Side-chain recognition of a MazF family protein by an antibody Fv

The target was a protein from Alphaproteobacteria, annotated as a MazF family transcriptional regulator.

Target sequence: MTCKPGILVVVPFPFADLSFRKKRPVLALTFPDRYGDFIGLAITSVPTQENAMHLEPSDLIIGALPLPSWIRLDKVYTLGTESITRELAEVRPDVLVRIIRSTCAIVGLASAVTPL

The site spanned strands and loops, with nonpolar residues such as F13, P25 and P66–P68 alongside charged ones such as K22, R86 and E87. The binder was an antibody Fv. Its heavy-chain (HC) and light-chain (LC) residues are numbered sequentially along each chain, and residues without either label belong to the target.

Starting design: VH: QVQLLESGGKLVKPGGSLRLSCAASGFSISMYLVIWIRQAPGKGLEWISYIDPANGSAIYADSLMGRFTISRDNAKNSLYLQMNSLRTEDTAVYYCARDRAFDDLDDSDDDDNMHWGQGTLVTVSS VL: DIVMTQSPLSLPVTPGEPASISCRSSQSFPKKRFTPVLEWYLQKPGQSPQLLIYLLDERDSGVPDRFSGSGSGTDFTLKISRVEAEDAGVYYCMQFRNDPRTFGGGTKVEIK

Computed backbone of the complex, before any changes:
């Protein structure tokens, strides 16, 4: 299975205990690279205020999530497309741009200053 | 262990009011979607109401016509259903259910499954 | 609201034989590529309902592999490859495609 930027997919998730026992939705930020890897953001059903964006139904051009969901803007993962079990939805392009910009700001883009 | 316990169901006359409670244990009600669902005797399931966790607003099935009010108390870890202007067709077993969940930060052993209470019977009859 | 119509209303089945339950939605779920948010529930006599299938075809924890879900567009199916006595009860489909959730009317599976 493959992906593209803005697609919500389901993968066996690499939890902090390094297990992959449960599946979770992930927002793909990239096309697969030459190794079949993509970059994605984690998603939670737990209301989250810090470094997260609530995903409204109107933010999707097609598909749905089964639960109210928050995109974790600071939880960035490299994942294999062979792990994708299904596609759930696609976010609007303008929403995807806002998400990527917010993630970039968190990792220092907004505060990065390169003198000379 | 995750548990949900509904209470408050009883016999009420048409036009009466009744408040149902759903006491949750083993999880925080603020972190999960908890739903009221009812079933009339010998009939199918009917989704009723939940609180949108993003903005705290109440969502209702159209069939309620504004007669029911959902609320929650996070300190008591409880969900409530205030039912007004009761009709005979409101006779049902009322369930609360915790929907499935997913959280990327929790332990992989956390209970993500859907859980149902055992229900409380509301009878509306003269 | 999306209306979910189940058929048959009652399904007598001999143990060991397959069973198939249909659920039809009043509105189409778009594009087959994206998984419909469709669920199947079983309510055994005297019990609370239990989730069997979520996300169209994912079995919930502990659900036997003889249960399978499928479908697209407006037409969805729950199949039981070999019915067992413990499968008796009422089966409900449910959808939540960005609209308020709605259940089907139920299909009663009876063991002959």
């Amino acid at each position: 299975m493959t992906c593209k930027p803005g697609i919500l997919v389901v993968v066996p998730f690499p939890f902090a205990d390094l297990s992959f026992r449960k599946k979770r939705p992930v927002l793909a930020l990239t096309f697969p690279d030459r190794y079949g890897d993509f970059i994605g953001l984690a998603i939670t059903s737990v209301p989250t205020q810090e470094n997260a964006m609530h995903l409204e139904p109107s933010d999707l051009i097609i598909g749905a999530l089964p639960l109210p969901s928050w995109i974790r803007l600071d939880k960035v993962y490299t994942l294999g497309t062979e792990s994708i079990t299904r596609e759930l939805a696609e976010v609007r392009p303008d929403v995807l741009v806002r998400i990527i910009r917010s993630t970039c700001a968190i990792v220092g883009l907004a505060s990065a200053v390169t003198p000379l | 262990q995750v548990q949900l316990l509904e209470s408050g169901g009883k016999l009420v006359k048409p036009g009466g009011s009744l408040r149902l409670s759903c006491a949750a244990s083993g999880f925080s009600i603020s972190m999960y979607l908890v739903i009221w669902i009812r079933q009339a005797p010998g009939k199918g399931l009917e989704w009723i109401s939940y609180i949108d966790p993003a903005n705290g607003s109440a969502i209702y099935a159209d069939s309620l016509m504004g007669r029911f009010t959902i609320s929650r108390d996070n300190a008591k870890n409880s969900l409530y259903l205030q039912m007004n202007s009761l009709r005979t067709e409101d006779t049902a077993v009322y369930y609360c259910a915790r929907d499935r969940a997913f959280d990327d930060l929790d332990d992989s052993d956390d209970d993500d499954n859907m859980h149902w209470g055992q229900g409380t019977l509301v009878t509306v009859s003269s | 609201d999306i209306v979910m119509t189940q058929s048959p209303l009652s399904l007598p089945v001999t143990p060991g034989e397959p069973a198939s339950i249909s659920c039809r939605s009043s509105q189409s779920f778009p594009k087959k590529r994206f998984t419909p948010v469709l669920e199947w529930y079983l309510q055994k006599p005297g019990q609370s309902p239990q989730l069997l299938i979520y996300l169209l075809d994912e079995r919930d924890s502990g659900v036997p592999d003889r249960f399978s879900g499928s479908g697209s567009g407006t037409d969805f199916t729950l199949k039981i490859s070999r019915v067992e006595a413990e499968d008796a009860g009422v089966y409900y489909c449910m959808q939540f495609r960005n609209d308020p959730r709605t259940f089907g009317g139920g299909t009663k599976v009876e063991i002959k």

Every structure and every effect on binding described here came from computation, not experiment. Each trial modified the current lead, the best design up to that point, and was compared with it.

Trial 1. The variant with M to F at HC position 31, F to H at HC 102 and S to W at HC 108 was predicted to bind far less tightly than the starting design, which remained the lead. HC M31 had rested on V46, HC F102 had packed among R24, P25, I43–S45 and L67, and HC S108 had hydrogen-bonded to D17 and S19. The variant could not be placed reliably on the target, so its contacts were unknown. A more polar ring at HC 102 or crowding at HC 108 could have contributed.

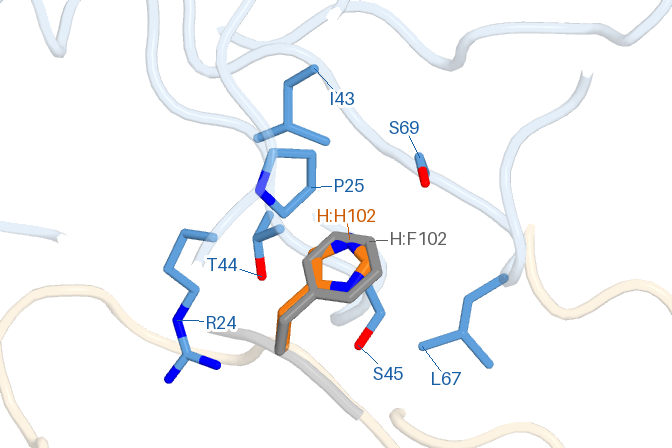
F to H at HC 102 is shown with R24, P25, I43–S45 and L67, the old side chain in gray, the new in orange and target residues in blue. Here and below, any dashes link polar atoms that lie close in one sampled model; some don't hold up in repeat predictions, and the text doesn't count them.

Trial 2. With M to R at HC 31, F to W at HC 102 and D to P at HC 103, predicted binding improved, and all three were carried forward. HC R31 still lay against V46. HC W102 retained P25, S45 and L67 and reached P66, although it gave up contacts with R24, I43 and T44. HC P103 only grazed R24, whereas the aspartate had touched V46 and hydrogen-bonded to T44. The larger ring may have suited this nonpolar surface, and proline may have stiffened the loop, but neither effect was isolated.

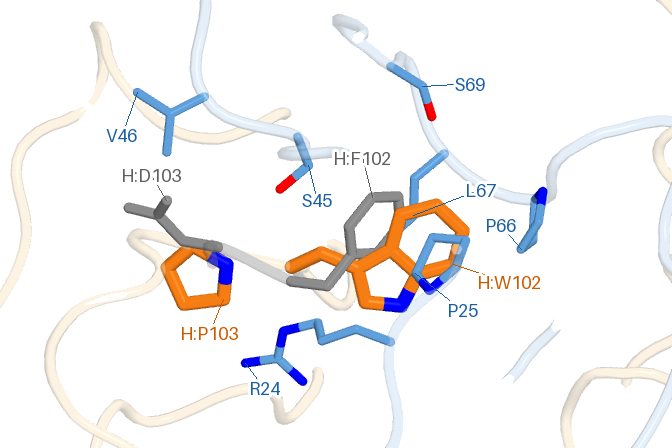
F to W at HC 102 and D to P at HC 103 are shown with R24, P25, S45, V46, P66 and L67.

Trial 3. L to D at HC 33 and L to R at HC 105 rendered the binder a far weaker partner in the prediction, and both were discarded. HC D33 still met P68, but set a carboxylate against a nonpolar ring. HC L105 had packed against F13, A42 and K75, while the arginine merely brushed F13 and F15. Both substitutions put charge where leucine had supplied hydrocarbon, and the positive charge near K75 may have added repulsion.

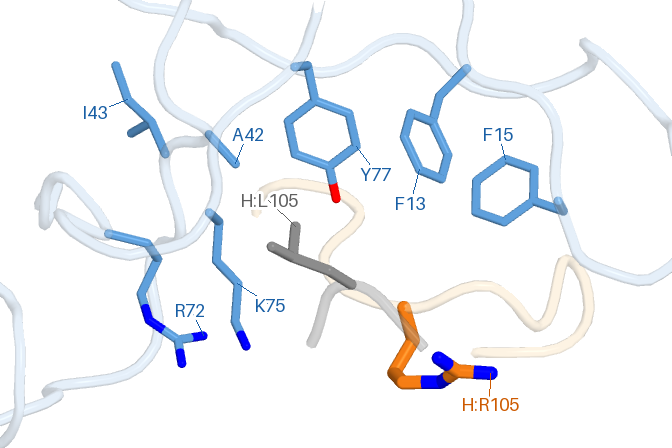
L to R at HC 105 is shown with F13, F15, A42, R72 and K75.

Trial 4. With L to N at HC 105, D to Q at HC 112 and V to W at LC 37, the modelled hold on the target loosened, and the lead stood. Asparagine lost the packing of HC L105 and scarcely reached F15. HC Q112 touched K22 but could not preserve the salt bridge. LC W37 kept P66 but lost A64, and HC W102 and LC L55 both left P66. Any of these losses could have mattered.

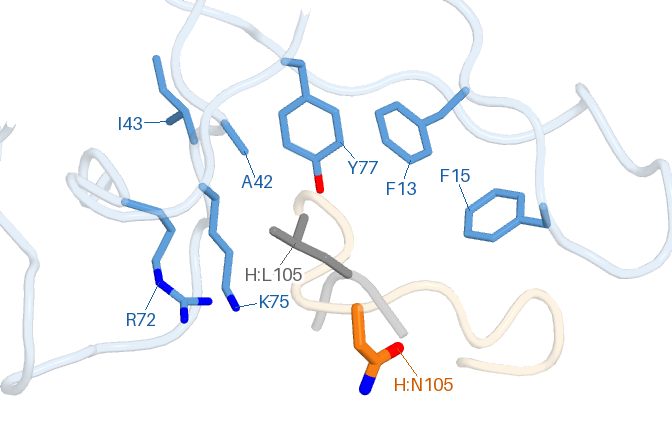
L to N at HC 105 is shown with F13, F15, A42, R72 and K75.

Trial 5. L to E at HC 33 with D to L at HC 106 seemed to diminish predicted affinity, and neither was kept. HC 106, previously at the fringe of A16, made no lasting contact as leucine. HC E33 remained against P68. Like the earlier aspartate, it offered a charge that proline could not complement, suggesting a nonpolar preference at HC 33, although neither acid was tested alone.

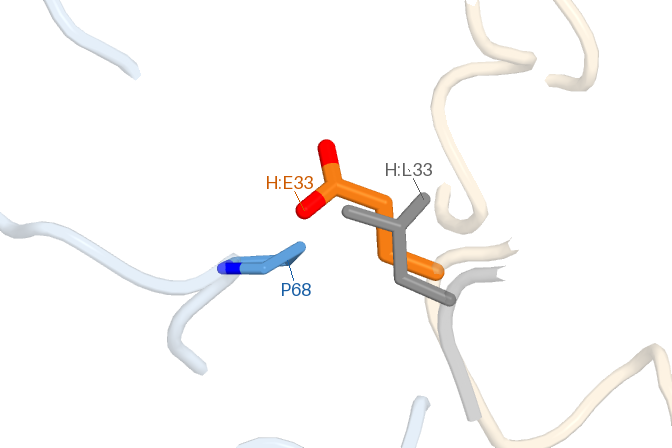
L to E at HC 33 is shown with P68.

Trial 6. F to L at LC 96 was computed to stabilize binding and entered the lead. Both side chains packed against P66. With leucine, LC R101 gained a hydrogen bond to the P66 backbone and HC D99 met L67, while LC L55 left L88. The smaller nonpolar side chain probably let its neighbours settle around this target loop.

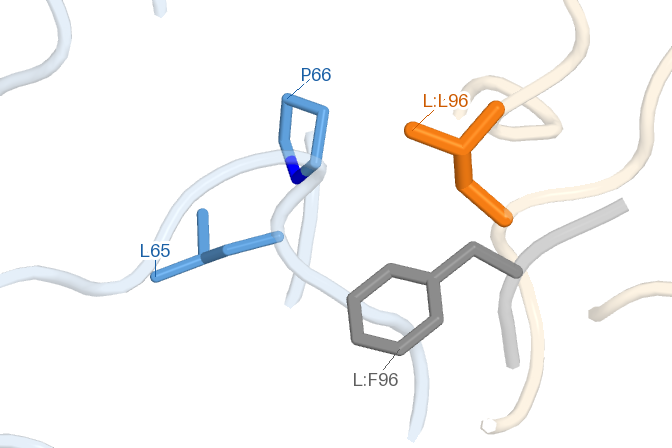
F to L at LC 96 is shown with L65 and P66.

Trial 7. The variant with D to A at HC 112 and P to V at LC 30 was predicted to bind less tightly and was set aside. Neither new residue stayed in contact with the target. The HC 112 salt bridge to K22 disappeared, as did LC 30 packing against I62 and G63. HC L105 and HC S108 also withdrew from F13 and F15, respectively. Losing a charge pair and the backbone restraint of proline offered two plausible explanations.

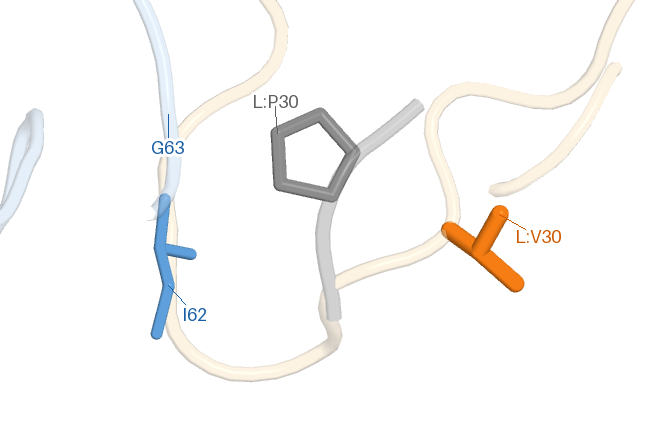
P to V at LC 30 is shown with I62 and G63.

Trial 8. When D to S at HC 104 and D to P at HC 107 were introduced, predicted binding stayed about the same, and the lead was retained. Both aspartates had been peripheral, the first near F15 and R24, the second near F15. HC S104 still skimmed R24, and HC P107 made no stable contact. These charges appeared dispensable, even though HC S108 also lost its contacts with F15 and D17.

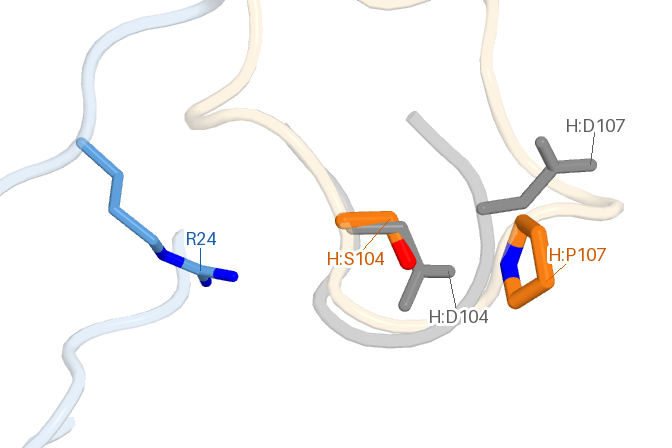
D to S at HC 104 and D to P at HC 107 are shown with R24.

Trial 9. A to L at HC 54, S to P at HC 108 and R to L at LC 33 made the binder less effective at binding in the model, and none was adopted. HC L54 kept W70 and exchanged H54 for P47 and Q49. HC P108 retained F15 but, lacking a hydroxyl, lost hydrogen bonds to D17, S19 and R21. LC L33 forfeited the salt bridge to E87. The new packing apparently did not repay the polar losses.

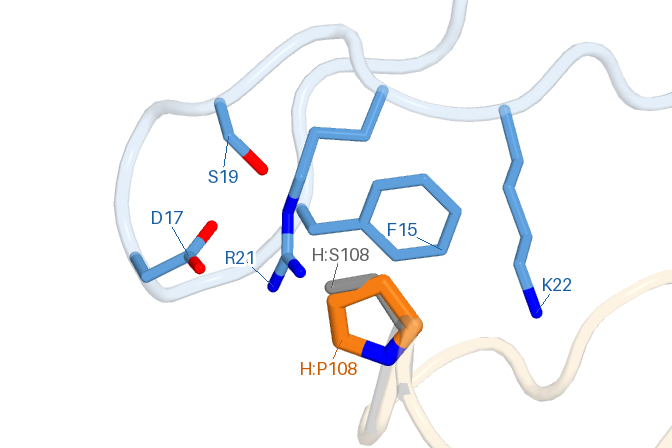
S to P at HC 108 is shown with F15, D17, S19, R21 and K22.

Trial 10. With R to Y at LC 33, the predicted grip loosened, so arginine stayed. Tyrosine made only glancing contact with E87, and LC P30 lost G63. This single substitution, consistent with the earlier leucine, suggested that E87 called for a positively charged partner.

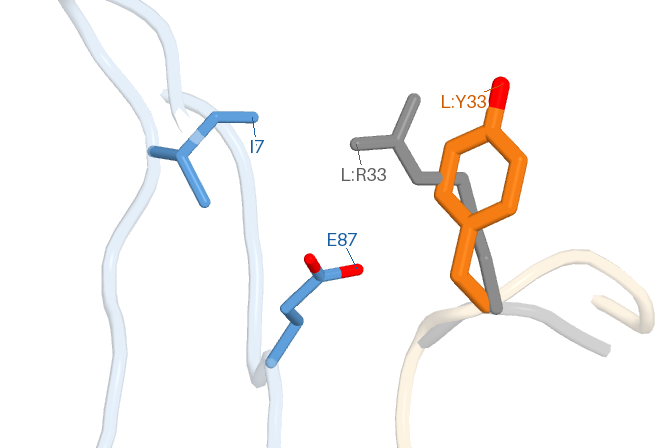
R to Y at LC 33 is shown with I7 and E87.

Trial 11. K to S at LC 31 with P to A at LC 36 appeared to enhance computed affinity, and both joined the lead. LC 31 only brushed I62 before and after, and LC 36 had no persistent target contact in either form. HC L105 even lost a backbone hydrogen bond to A16. The contacts did not explain the gain, which may have reflected a subtle relaxation of the LC loop.

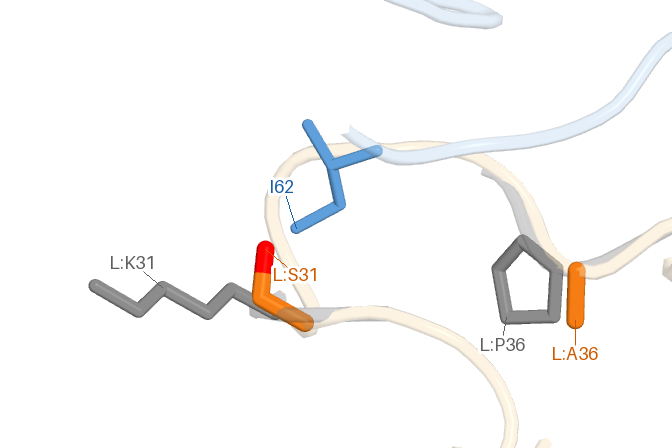
K to S at LC 31 and P to A at LC 36 are shown with I62.

Trial 12. D to E at HC 112 was about neutral for predicted binding and was not carried forward. The longer side chain packed against K22 and moved its salt bridge from K22 to R24, while HC S108 gained a hydrogen bond to R21. Either acid could apparently find a partner in this basic patch.

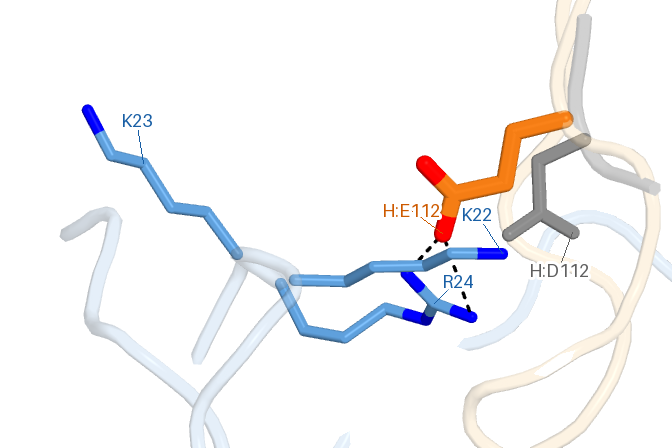
D to E at HC 112 is shown with K22, K23 and R24.

Trial 13. The variant with A to F at HC 101, W to F at HC 102 and D to E at HC 112 was predicted to bind less tightly, leaving the lead unchanged. HC 101 remained at the margin of S45 and L67. HC F102 kept the contacts of tryptophan and added R24 and backbone hydrogen bonds to T44 and S45. HC E112 paired with both K22 and R24, but HC S108 lost F15 and K22. Since glutamate alone had been neutral, the phenylalanines were the likelier cause, despite the added contacts.

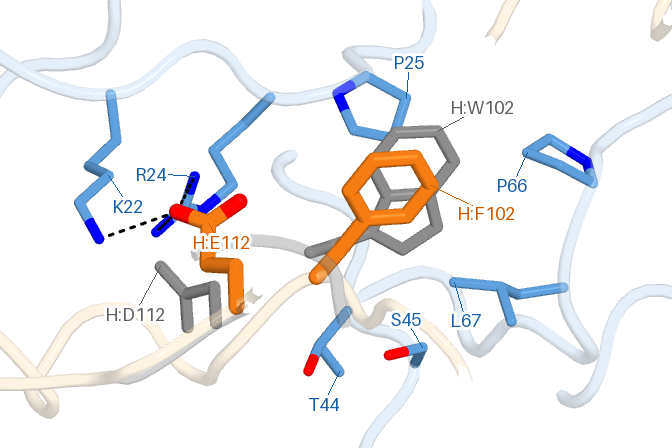
W to F at HC 102 and D to E at HC 112 are shown with K22, R24, P25, T44, S45, P66 and L67.

Trial 14. When R to K at HC 100 and L to S at LC 96 were introduced, predicted binding weakened, and both were dropped. HC 100 stayed at the edge of L67, whereas LC S96 lost most of the packing against P66. HC D107 also approached the like charge of D17. Serine was probably too small and polar for a position where leucine had outperformed phenylalanine.

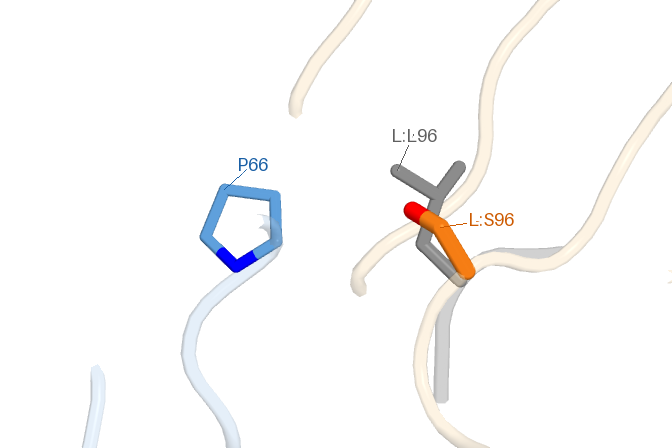
L to S at LC 96 is shown with P66.

The best design overall came from trial 11 and was predicted to bind far better than the start, with a confidently modelled interface. It carried M to R at HC 31, F to W at HC 102, D to P at HC 103, K to S at LC 31, P to A at LC 36 and F to L at LC 96.

Final design: VH: QVQLLESGGKLVKPGGSLRLSCAASGFSISRYLVIWIRQAPGKGLEWISYIDPANGSAIYADSLMGRFTISRDNAKNSLYLQMNSLRTEDTAVYYCARDRAWPDLDDSDDDDNMHWGQGTLVTVSS VL: DIVMTQSPLSLPVTPGEPASISCRSSQSFPSKRFTAVLEWYLQKPGQSPQLLIYLLDERDSGVPDRFSGSGSGTDFTLKISRVEAEDAGVYYCMQLRNDPRTFGGGTKVEIK

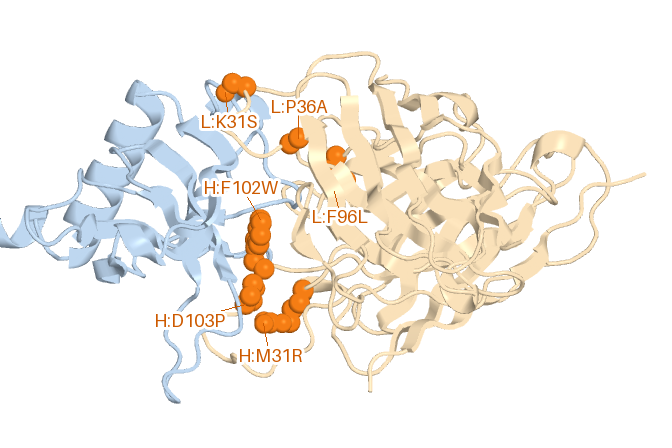
The whole final complex is shown with the target in pale blue, the binder in pale orange and side chains differing from the start as orange spheres.

The predictions favored nonpolar cover for P66–P68, from tryptophan at HC 102, leucine at HC 33 and LC 96, and valine at LC 37. They also favored leucine at HC 105 against F13 and A42, serine at HC 108 beside F15, and proline at LC 30 against I62. Much of this evidence came from combined substitutions, and the clearest single preferences were leucine over phenylalanine at LC 96 and arginine over tyrosine at LC 33.

Among the charges, the predictions favored that arginine opposite E87 and either acid at HC 112 beside K22 and R24. LC F34 packing around I7 and L88, and the salt bridges from LC D57 and LC E58 to R86, also formed part of the interface but were never varied. The changes to avoid, by these predictions, were charged or polar replacements for the interface leucines, removal of the salt bridges at LC 33 and HC 112, and added bulk at LC 37 or HC 108.